Designing a minibinder against a putative GTP-binding protein from Entamoeba

Target, a putative GTP-binding protein from Entamoeba (possibly one domain of it): MASRFKIVIMGDNDVGKSSILKRFVEDTWSDEKPENQFKGVYINKEITVNNHIIKFDIVDLAFDVEATASDFSGAKASIAVFDYSSPDTIQGVRSFIGFTNRFVSDDKFFTCIVGNKADLEKKVEESAIEAIKTSLNISKVYECSAKTGAGVKEMFEDIAKNLIERNAPVDNKKEKKAKKEKKKGCLLL

Starting binder, 65 residues: MKSYEELYEEYKAEARKEKGEEFPEGEIVMLFLKRMRKRSKDPEEFAEVSDRALDLFEKARKEKQ

Structure prediction before any mutation:
């Protein structure tokens, strides 16, 4: 079984988006890292999760006013990145998720948050993360370090599992039952 | 007191001088949002600022058309 999922990644320039992608694709780290290395570029990576082949197409959003709608077109998930060592970056997640919501209305769309640089002193308070999670109705917050590699592979594997479940074929009997219940309510005048 | 739009136009002019006239306006909007985030006193005020920044992005997109 094979699936292809398009992912949009967003975050402040210095949170380590390019380093996360480099870790995921190459399993490497570089001390010299231009944050915009992958900006506006589609990265491809194939993984296997539970005998299911997943082909990721990932774009680090460049916020190009002409291309942004196309970047979200057909996307199945977005990842908003903050930096555990930089308190301001958790509030930036609100803007990136709000941006996603302006371009996506699909109820199967998976929006998640990741805190990078977890190998450093955590200056983002858990209460701030919980507040964002609650106010934006986010079910998944990941923790990772592109520098050590901790959590990066696991995050993408969990994203893949979520996307497989969300995009599973619709059961026609369940769909017919829901329509019948709605229609029955209307007939009870 | 300057309007949100006046603050943006001042920021945009500053960014154009620093980064050049070809620097993508969508990126200018996102940088302006980061600046306003640091000025906001609480999450509710920032949510309002964030919504306005998204409106600025849409305006820039339409003007490119």
């Amino acid at each position: 079984m094979a699936s292809r999922f398009k992912i949009v990644i967003m975050g402040d320039n210095d949170v380590g988006k390019s380093s996360i992608l480099k870790r995921f694709v190459e399993d490497t780290w570089s001390d010299e890292k231009p944050e915009n290395q992958f900006k506006g570029v589609y990265i491809n990576k194939e993984i296997t999760v539970n005998n299911h082949i997943i082909k990721f197409d990932i774009v680090d959003l460049a916020f190009d006013v002409e291309a942004t709608a196309s970047d979200f077109s057909g996307a199945k998930a977005s990842i908003a990145v903050f930096d555990y060592s930089s308190p301001d970056t958790i509030q930036g997640v609100r803007s990136f998720i709000g941006f996603t919501n302006r371009f996506v209305s699909d109820d199967k769309f998976f929006t998640c948050i990741v805190g990078n640089k977890a190998d450093l002193e955590k200056k983002v308070e858990e209460s701030a993360i919980e507040a964002i999670k609650t106010s934006l109705n986010i079910s998944k917050v990941y923790e990772c370090s592109a520098k050590t590699g901790a959590g990066v592979k696991e995050m993408f594997e969990d994203i893949a599992k979520n996307l497989i479940e969300r995009n599973a074929p619709v059961d026609n009997k369940k769909e017919k039952k829901a329509k019948k219940e709605k229609k029955k309510g209307c007939l009870l005048l | 007191m300057k309007s949100y739009e006046e603050l943006y136009e001042e920021y945009k002019a500053e960014a154009r001088k620093e980064k050049g006239e070809e620097f993508p306006e969508g990126e200018i909007v996102m940088l302006f949002l980061k600046r306003m985030r640091k000025r906001s006193k609480d999450p509710e005020e920032f949510a309002e600022v964030s919504d306005r920044a998204l409106d600025l992005f849409e305006k820039a997109r339409k003007e490119k058309q």

Nothing here has been measured: every structure and every effect on binding is a model's prediction.

1. The binder is altered by E27D and L54K. Its predicted grip on the target is thereby greatly loosened. In the starting design, Glu27 in the binder's second helix forms a salt bridge with target Lys39, and Leu54 in its third helix lies against target Gly98, Phe99 and Arg102. The variant has no reliable placement on the target, so its contacts cannot be read. Aspartate has a shorter reach than glutamate, and lysine brings a positive charge to a largely nonpolar spot beside an arginine. Either could be costly, and the pair does not separate them. The starting design remains the running best.

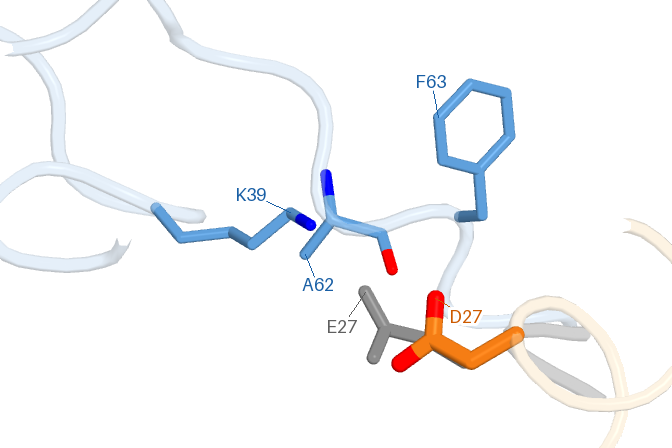
E27D, with the variant laid onto the earlier pose near target Lys39, Ala62 and Phe63; in the close-ups the old side chain is gray, the new one orange and the target's residues blue. Only one of the repeated predictions is pictured each time, with dashes for its possible hydrogen bonds; the text goes by what most predictions agree on, which may be fewer bonds.

2. The next variant carries E27G alone; its predicted binding is greatly enhanced. The salt bridge to target Lys39 goes with the side chain, and the backbone of Gly27 forms a hydrogen bond with the backbone of target Phe63. The pose shifts. Binder Pro24 now meets target Glu66, Met30 meets Ser95 and Ala47 meets Arg94, while binder Lys34 leaves target Asp12 and binder Phe57 leaves target Phe63 and Val65. A plausible reading is that the long, charged glutamate keeps the binder from settling against the target loop around Phe63, a cost its salt bridge does not repay. E27G is carried forward.

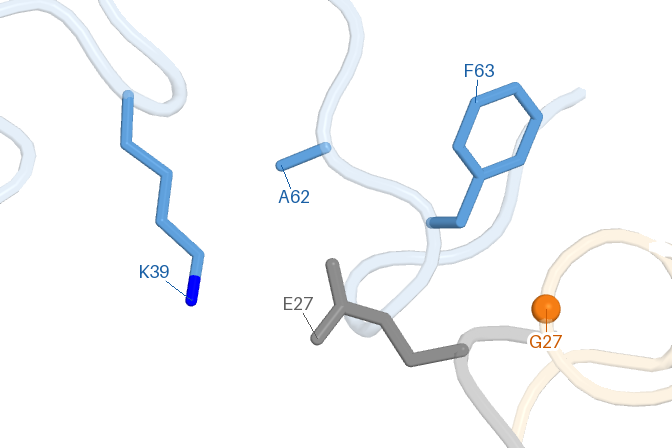
E27G, shown with target Lys39, Ala62 and Phe63.

3. If F46E is introduced into the binder, binding is predicted to weaken sharply. Phe46, in the binder's third helix, rests against Gln91 on a target helix. With glutamate there, the model finds no convincing arrangement of the complex. An aromatic ring can cover the nonpolar stretch of a glutamine side chain, whereas a carboxylate offers less surface and is costly to take out of water. That probably accounts for the loss. The running best keeps Phe46.

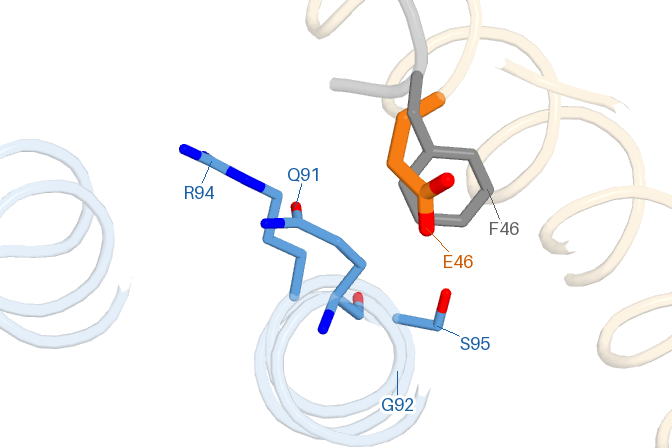
F46E, shown with target Gln91, Gly92, Arg94 and Ser95.

4. The binder is changed by P24Y and D51T. What follows for predicted binding is essentially no net effect. Pro24, in a binder loop, touches target Asp64, Val65 and Glu66. Tyr24 reaches farther along that stretch, contacting Glu66, Ala67 and Thr68 and forming a hydrogen bond to the backbone of Ala67. In the third helix, Thr51 keeps the hydrogen bond that the backbone of Asp51 makes with target Arg102, an interaction that needs no particular side chain. The tyrosine seems to trade one set of contacts for another, although opposing effects of the two replacements cannot be excluded. Neither is kept.

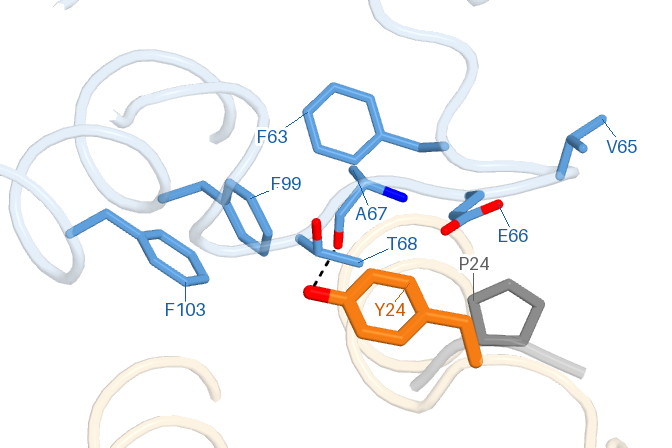
P24Y, shown with target Phe63, Val65, Glu66, Ala67, Thr68, Phe99 and Phe103.

5. Under R37N, computed binding to the target is far worse. Arg37, in the binder's second helix, forms salt bridges with target Asp12 and Asp88 and lies along Gln91 and Gly92. Asn37 instead makes a hydrogen bond to target Ser95, and the binder adopts a different pose. Asparagine is short and neutral, so it can neither span the distance to the aspartates nor complement their charge. The result suggests that the arginine helps fix the whole binder in position. Arg37 stays.

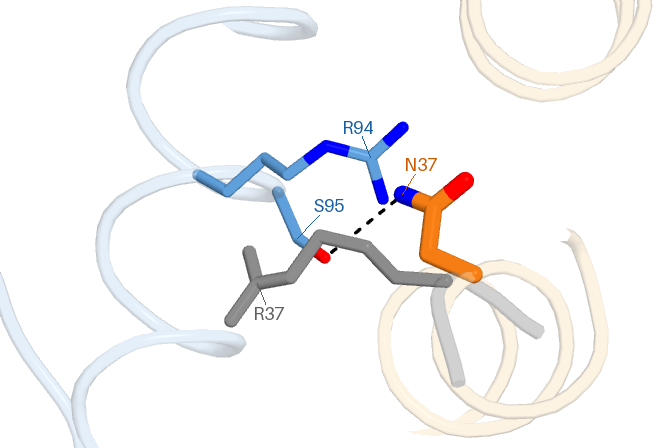
R37N, with the old binder laid onto the new pose near target Arg94 and Ser95.

6. The binder is altered by G26S and S50N. Its modelled grip on the target is thereby tightened. Gly26, in the second helix, only grazes target Phe63 and Phe99. Ser26 sits against Ala67 and Phe99 and forms a hydrogen bond to the backbone of Ala67. In the third helix, Asn50 retains the hydrogen bond that Ser50 makes with target Ser95 and adds close contact with Arg94 and Ser95. Each replacement appears to fill a little space while giving its polar group a partner, but the gain cannot be assigned to either alone. Both enter the running best.

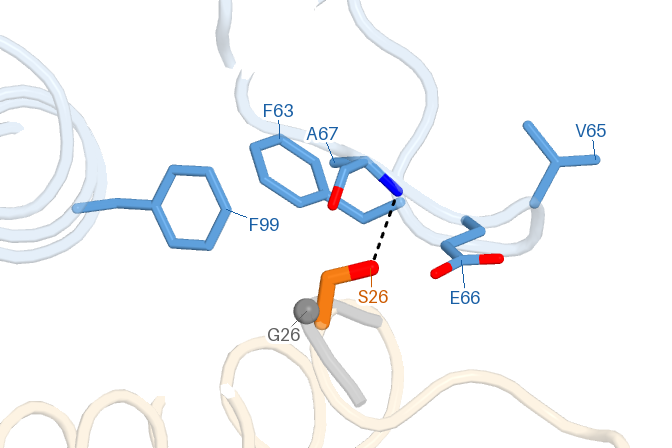
G26S, shown with target Phe63, Val65, Glu66, Ala67 and Phe99.

7. The next variant carries D51S; its predicted binding is preserved at about the same level. In the running best, binder Asp51 makes only glancing contact with target Arg102. Ser51 forms a hydrogen bond to that arginine through its backbone, as Thr51 does in variant 4. Losing the negative charge has no evident cost, which suggests that this side chain contributes little. The replacement is not adopted.

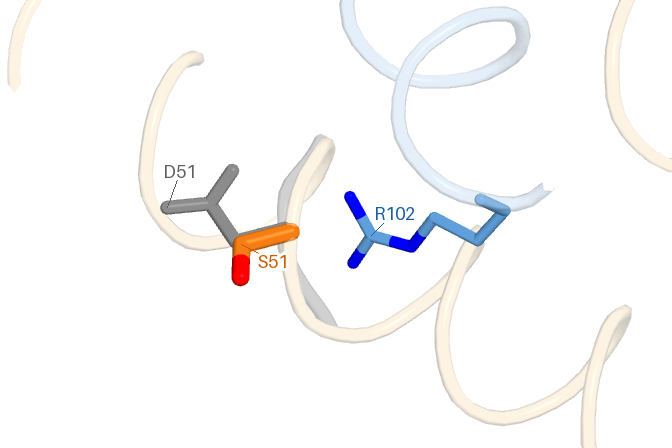
D51S, shown with target Arg102.

8. If L54Q is introduced into the binder, binding is expected to weaken. Leu54 covers target Gly98, Phe99 and Arg102. Gln54 still touches Phe99 and Arg102 and gains a hydrogen bond to the backbone of Ser95, but loses the contact with Gly98. A glycine leaves a shallow hollow on a helix surface, and a branched nonpolar side chain is well suited to filling one beside an aromatic ring. The new hydrogen bond apparently does not make up for putting a polar amide there. This agrees with the loss in variant 1, which puts lysine at this position alongside another replacement. Leu54 is retained.

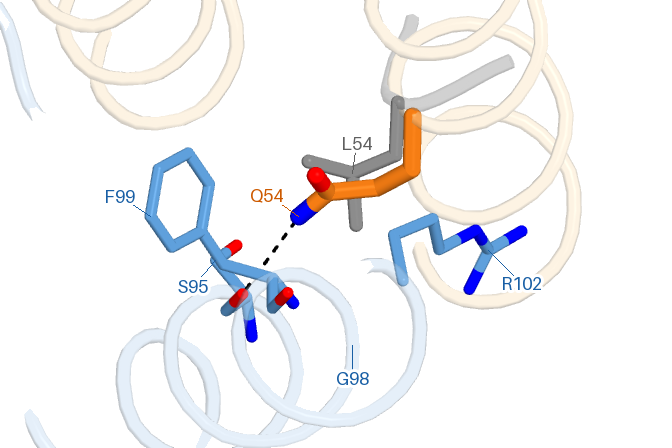
L54Q, shown with target Ser95, Gly98, Phe99 and Arg102.

9. The binder is changed by F46Y. What follows is a predicted impairment of binding. Phe46 here lies against target Gln91 and Arg94. Tyr46 keeps those contacts and adds a hydrogen bond to Ser95, so the contacts alone do not explain the loss. One possibility is that the hydroxyl gives up more in leaving water than it recovers from the serine. Taken with the larger loss for glutamate, this points to a preference for a nonpolar ring. The running best is unchanged.

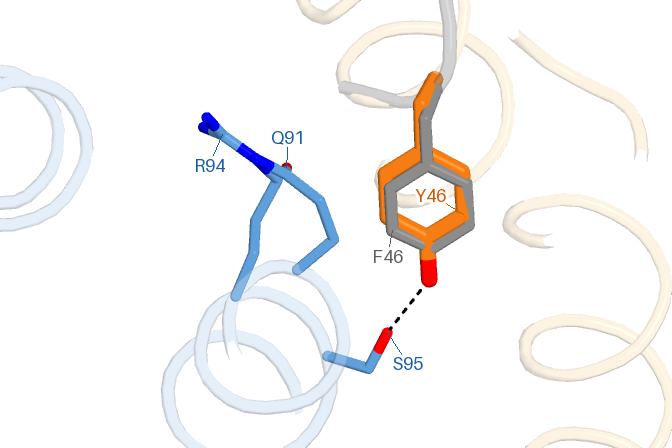
F46Y, shown with target Gln91, Arg94 and Ser95.

10. Under F57V, predicted binding to the target is worse. Phe57, in the binder's third helix, nestles against target Phe99 and Phe103. Val57 touches the same residues, but as a much smaller side chain it presumably covers less of their rings. Elsewhere, binder Arg37 loses its salt bridge with target Asp88. The decline could come from thinner aromatic contact, from that distant change, or from both. Phe57 stays.

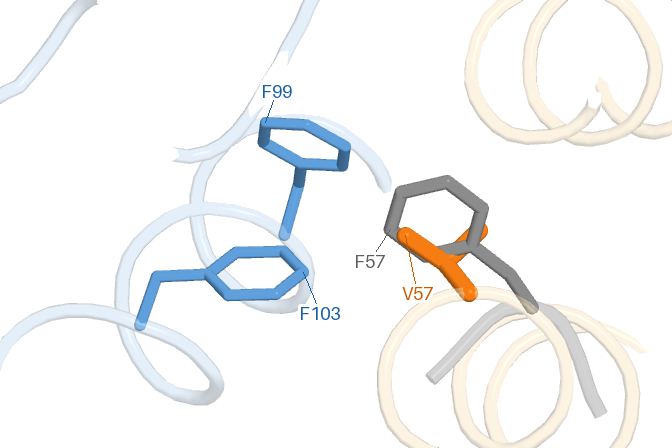
F57V, shown with target Phe99 and Phe103.

11. The binder is altered by G27V. Its predicted grip on the target is thereby tightened. The backbone hydrogen bond between Gly27 and target Phe63 gives way to contact between Val27 and target Phe63, Asp64 and Val65. The benefit of glycine in variant 2 is therefore unlikely to mean that this position has no room for a side chain. More likely, the original glutamate has the wrong length and charge for this loop, while a compact nonpolar group fits against its phenylalanine and valine. G27V is carried forward.

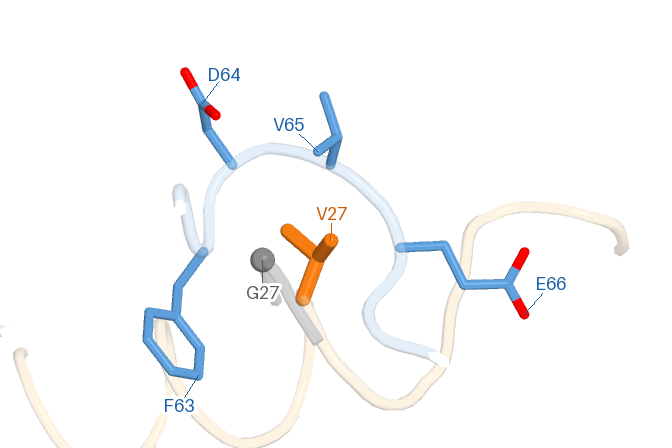
G27V, shown with target Phe63, Asp64, Val65 and Glu66.

12. The next variant carries N50D; its predicted binding is severely diminished. Binder Asn50 sits against target Arg94 and Ser95, with a hydrogen bond to the serine. With aspartate, no dependable pose emerges. The two side chains are almost the same shape, but aspartate is charged and cannot donate a hydrogen bond, as both serine and asparagine can. The site may need a neutral donor, and the nearby arginine does not appear to compensate for enclosing a negative charge. The running best keeps Asn50.

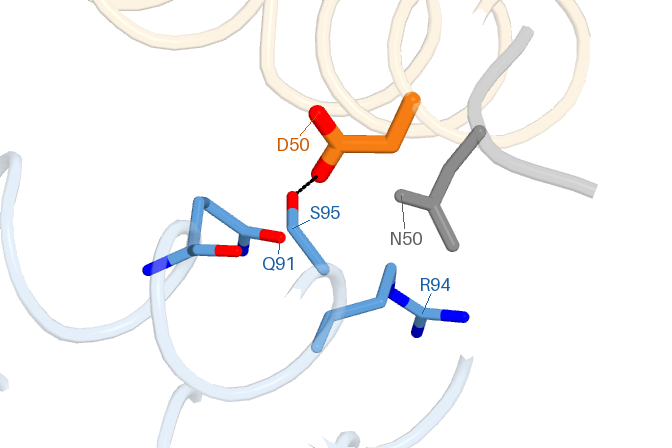
N50D, shown with target Gln91, Arg94 and Ser95.

13. If D51E is introduced into the binder, binding is predicted to stay about the same. Where Asp51 hardly reaches target Arg102, the longer Glu51 forms a salt bridge with it. The arginine already pairs with binder Asp55, and a further ion pair may be worth little if it remains exposed to water. With threonine, serine and glutamate all tolerated, position 51 looks permissive. Asp51 remains.

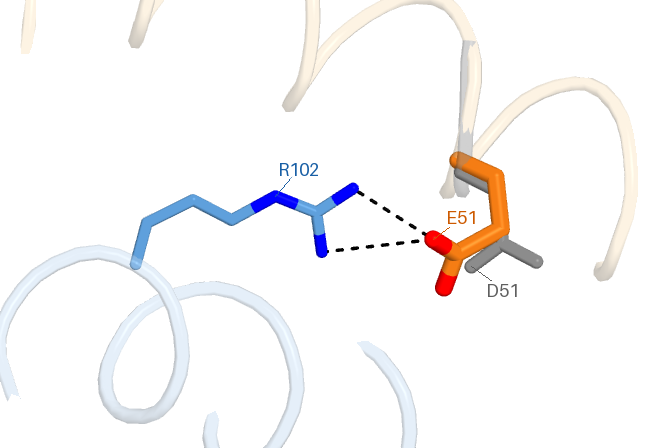
D51E, shown with target Arg102.

14. The binder is changed by R37G and L54P. What follows is a large predicted impairment of binding. In the running best, Arg37 forms a salt bridge with target Asp12 and a hydrogen bond to the backbone of Asp88, and runs along Gln91 and Gly92. Leu54 covers target Gly98, Phe99 and Arg102. The variant cannot be placed on the target with any confidence. Glycine removes the arginine side chain entirely, proline is likely to distort the third helix, and both generally make helices less stable. Variants 5 and 8 show that each position is sensitive by itself, but this loss cannot be divided between them. Both replacements are dropped.

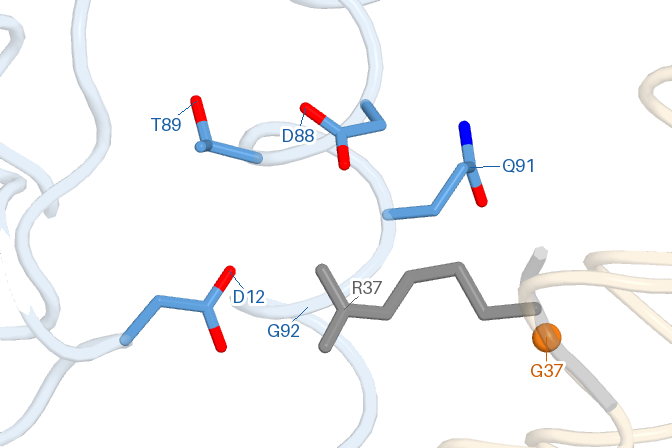
R37G, with the variant laid onto the earlier pose near target Asp12, Asp88, Thr89, Gln91 and Gly92.

15. Under D55N and E58D, computed binding to the target is essentially unaffected. Both positions lie in the binder's third helix and face target Arg102. The salt bridge from Asp55 becomes a hydrogen bond from Asn55, and Asp58 touches the arginine as Glu58 does. Meanwhile, binder Asp51 gains a salt bridge and a backbone hydrogen bond with Arg102, and binder Asn50 gains a hydrogen bond to the backbone of target Arg94. The flexible arginine seems able to switch partners, which may offset the charge lost at position 55. The running best stands.

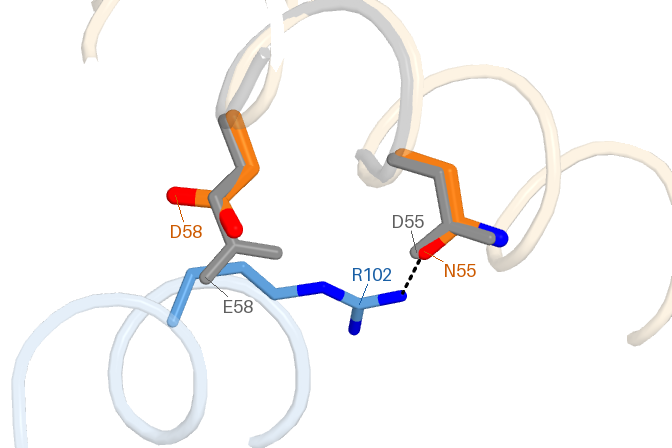
D55N and E58D, shown with target Arg102.

16. The binder is altered by E58A. Its predicted grip on the target is thereby kept much as it was. Glu58 leans on target Arg102 without forming a salt bridge, and Ala58 maintains the contact. The carboxylate thus appears dispensable, in keeping with the tolerance of aspartate in variant 15. The replacement is not carried forward.

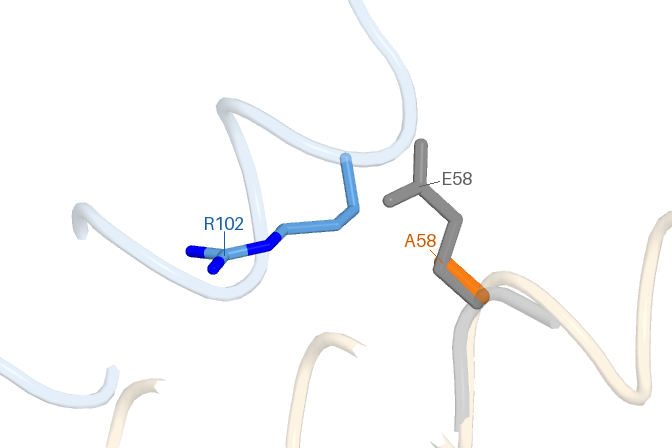
E58A, shown with target Arg102.

The best design overall is variant 11, which differs from the start by G26S, E27V and S50N. It is predicted to bind far better than the starting binder, and its interface is modelled with confidence.

Final binder: MKSYEELYEEYKAEARKEKGEEFPESVIVMLFLKRMRKRSKDPEEFAEVNDRALDLFEKARKEKQ

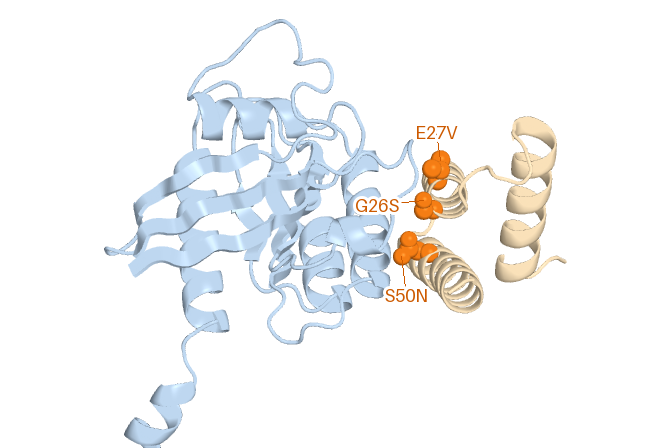
The whole final complex, with the target pale blue, the binder pale orange and the side chains that differ from the start as orange spheres.

The predictions favor a binder that covers the target's nonpolar surface around Phe63, Phe99 and Phe103 while engaging the acidic site at Asp12 and Asp88. On the binder, that means a compact nonpolar residue such as valine at 27, leucine at 54 over target Gly98 and Phe99, and a large aromatic at 57 against target Phe99 and Phe103. Met30 also lies in this patch, though it is never varied. Position 37 calls for the reach and positive charge of arginine, and position 46 for phenylalanine against target Gln91 and Arg94.

Small, neutral polar residues are favored at 26 and 50, where serine and asparagine, beneficial as a pair, form hydrogen bonds to the backbone of target Ala67 and to Ser95. Binder positions 51, 55 and 58, around target Arg102, tolerate the replacements tried, though 55 is changed only together with 58.

The predictions argue against acidic side chains at 27, 46 and 50, added polarity at 46 and 54, and shorter side chains at 37 and 57. They also give little reason to pursue a hydrogen bond or salt bridge for its own sake: Gln54, Tyr46 and Glu51 each add one, and none improves predicted binding.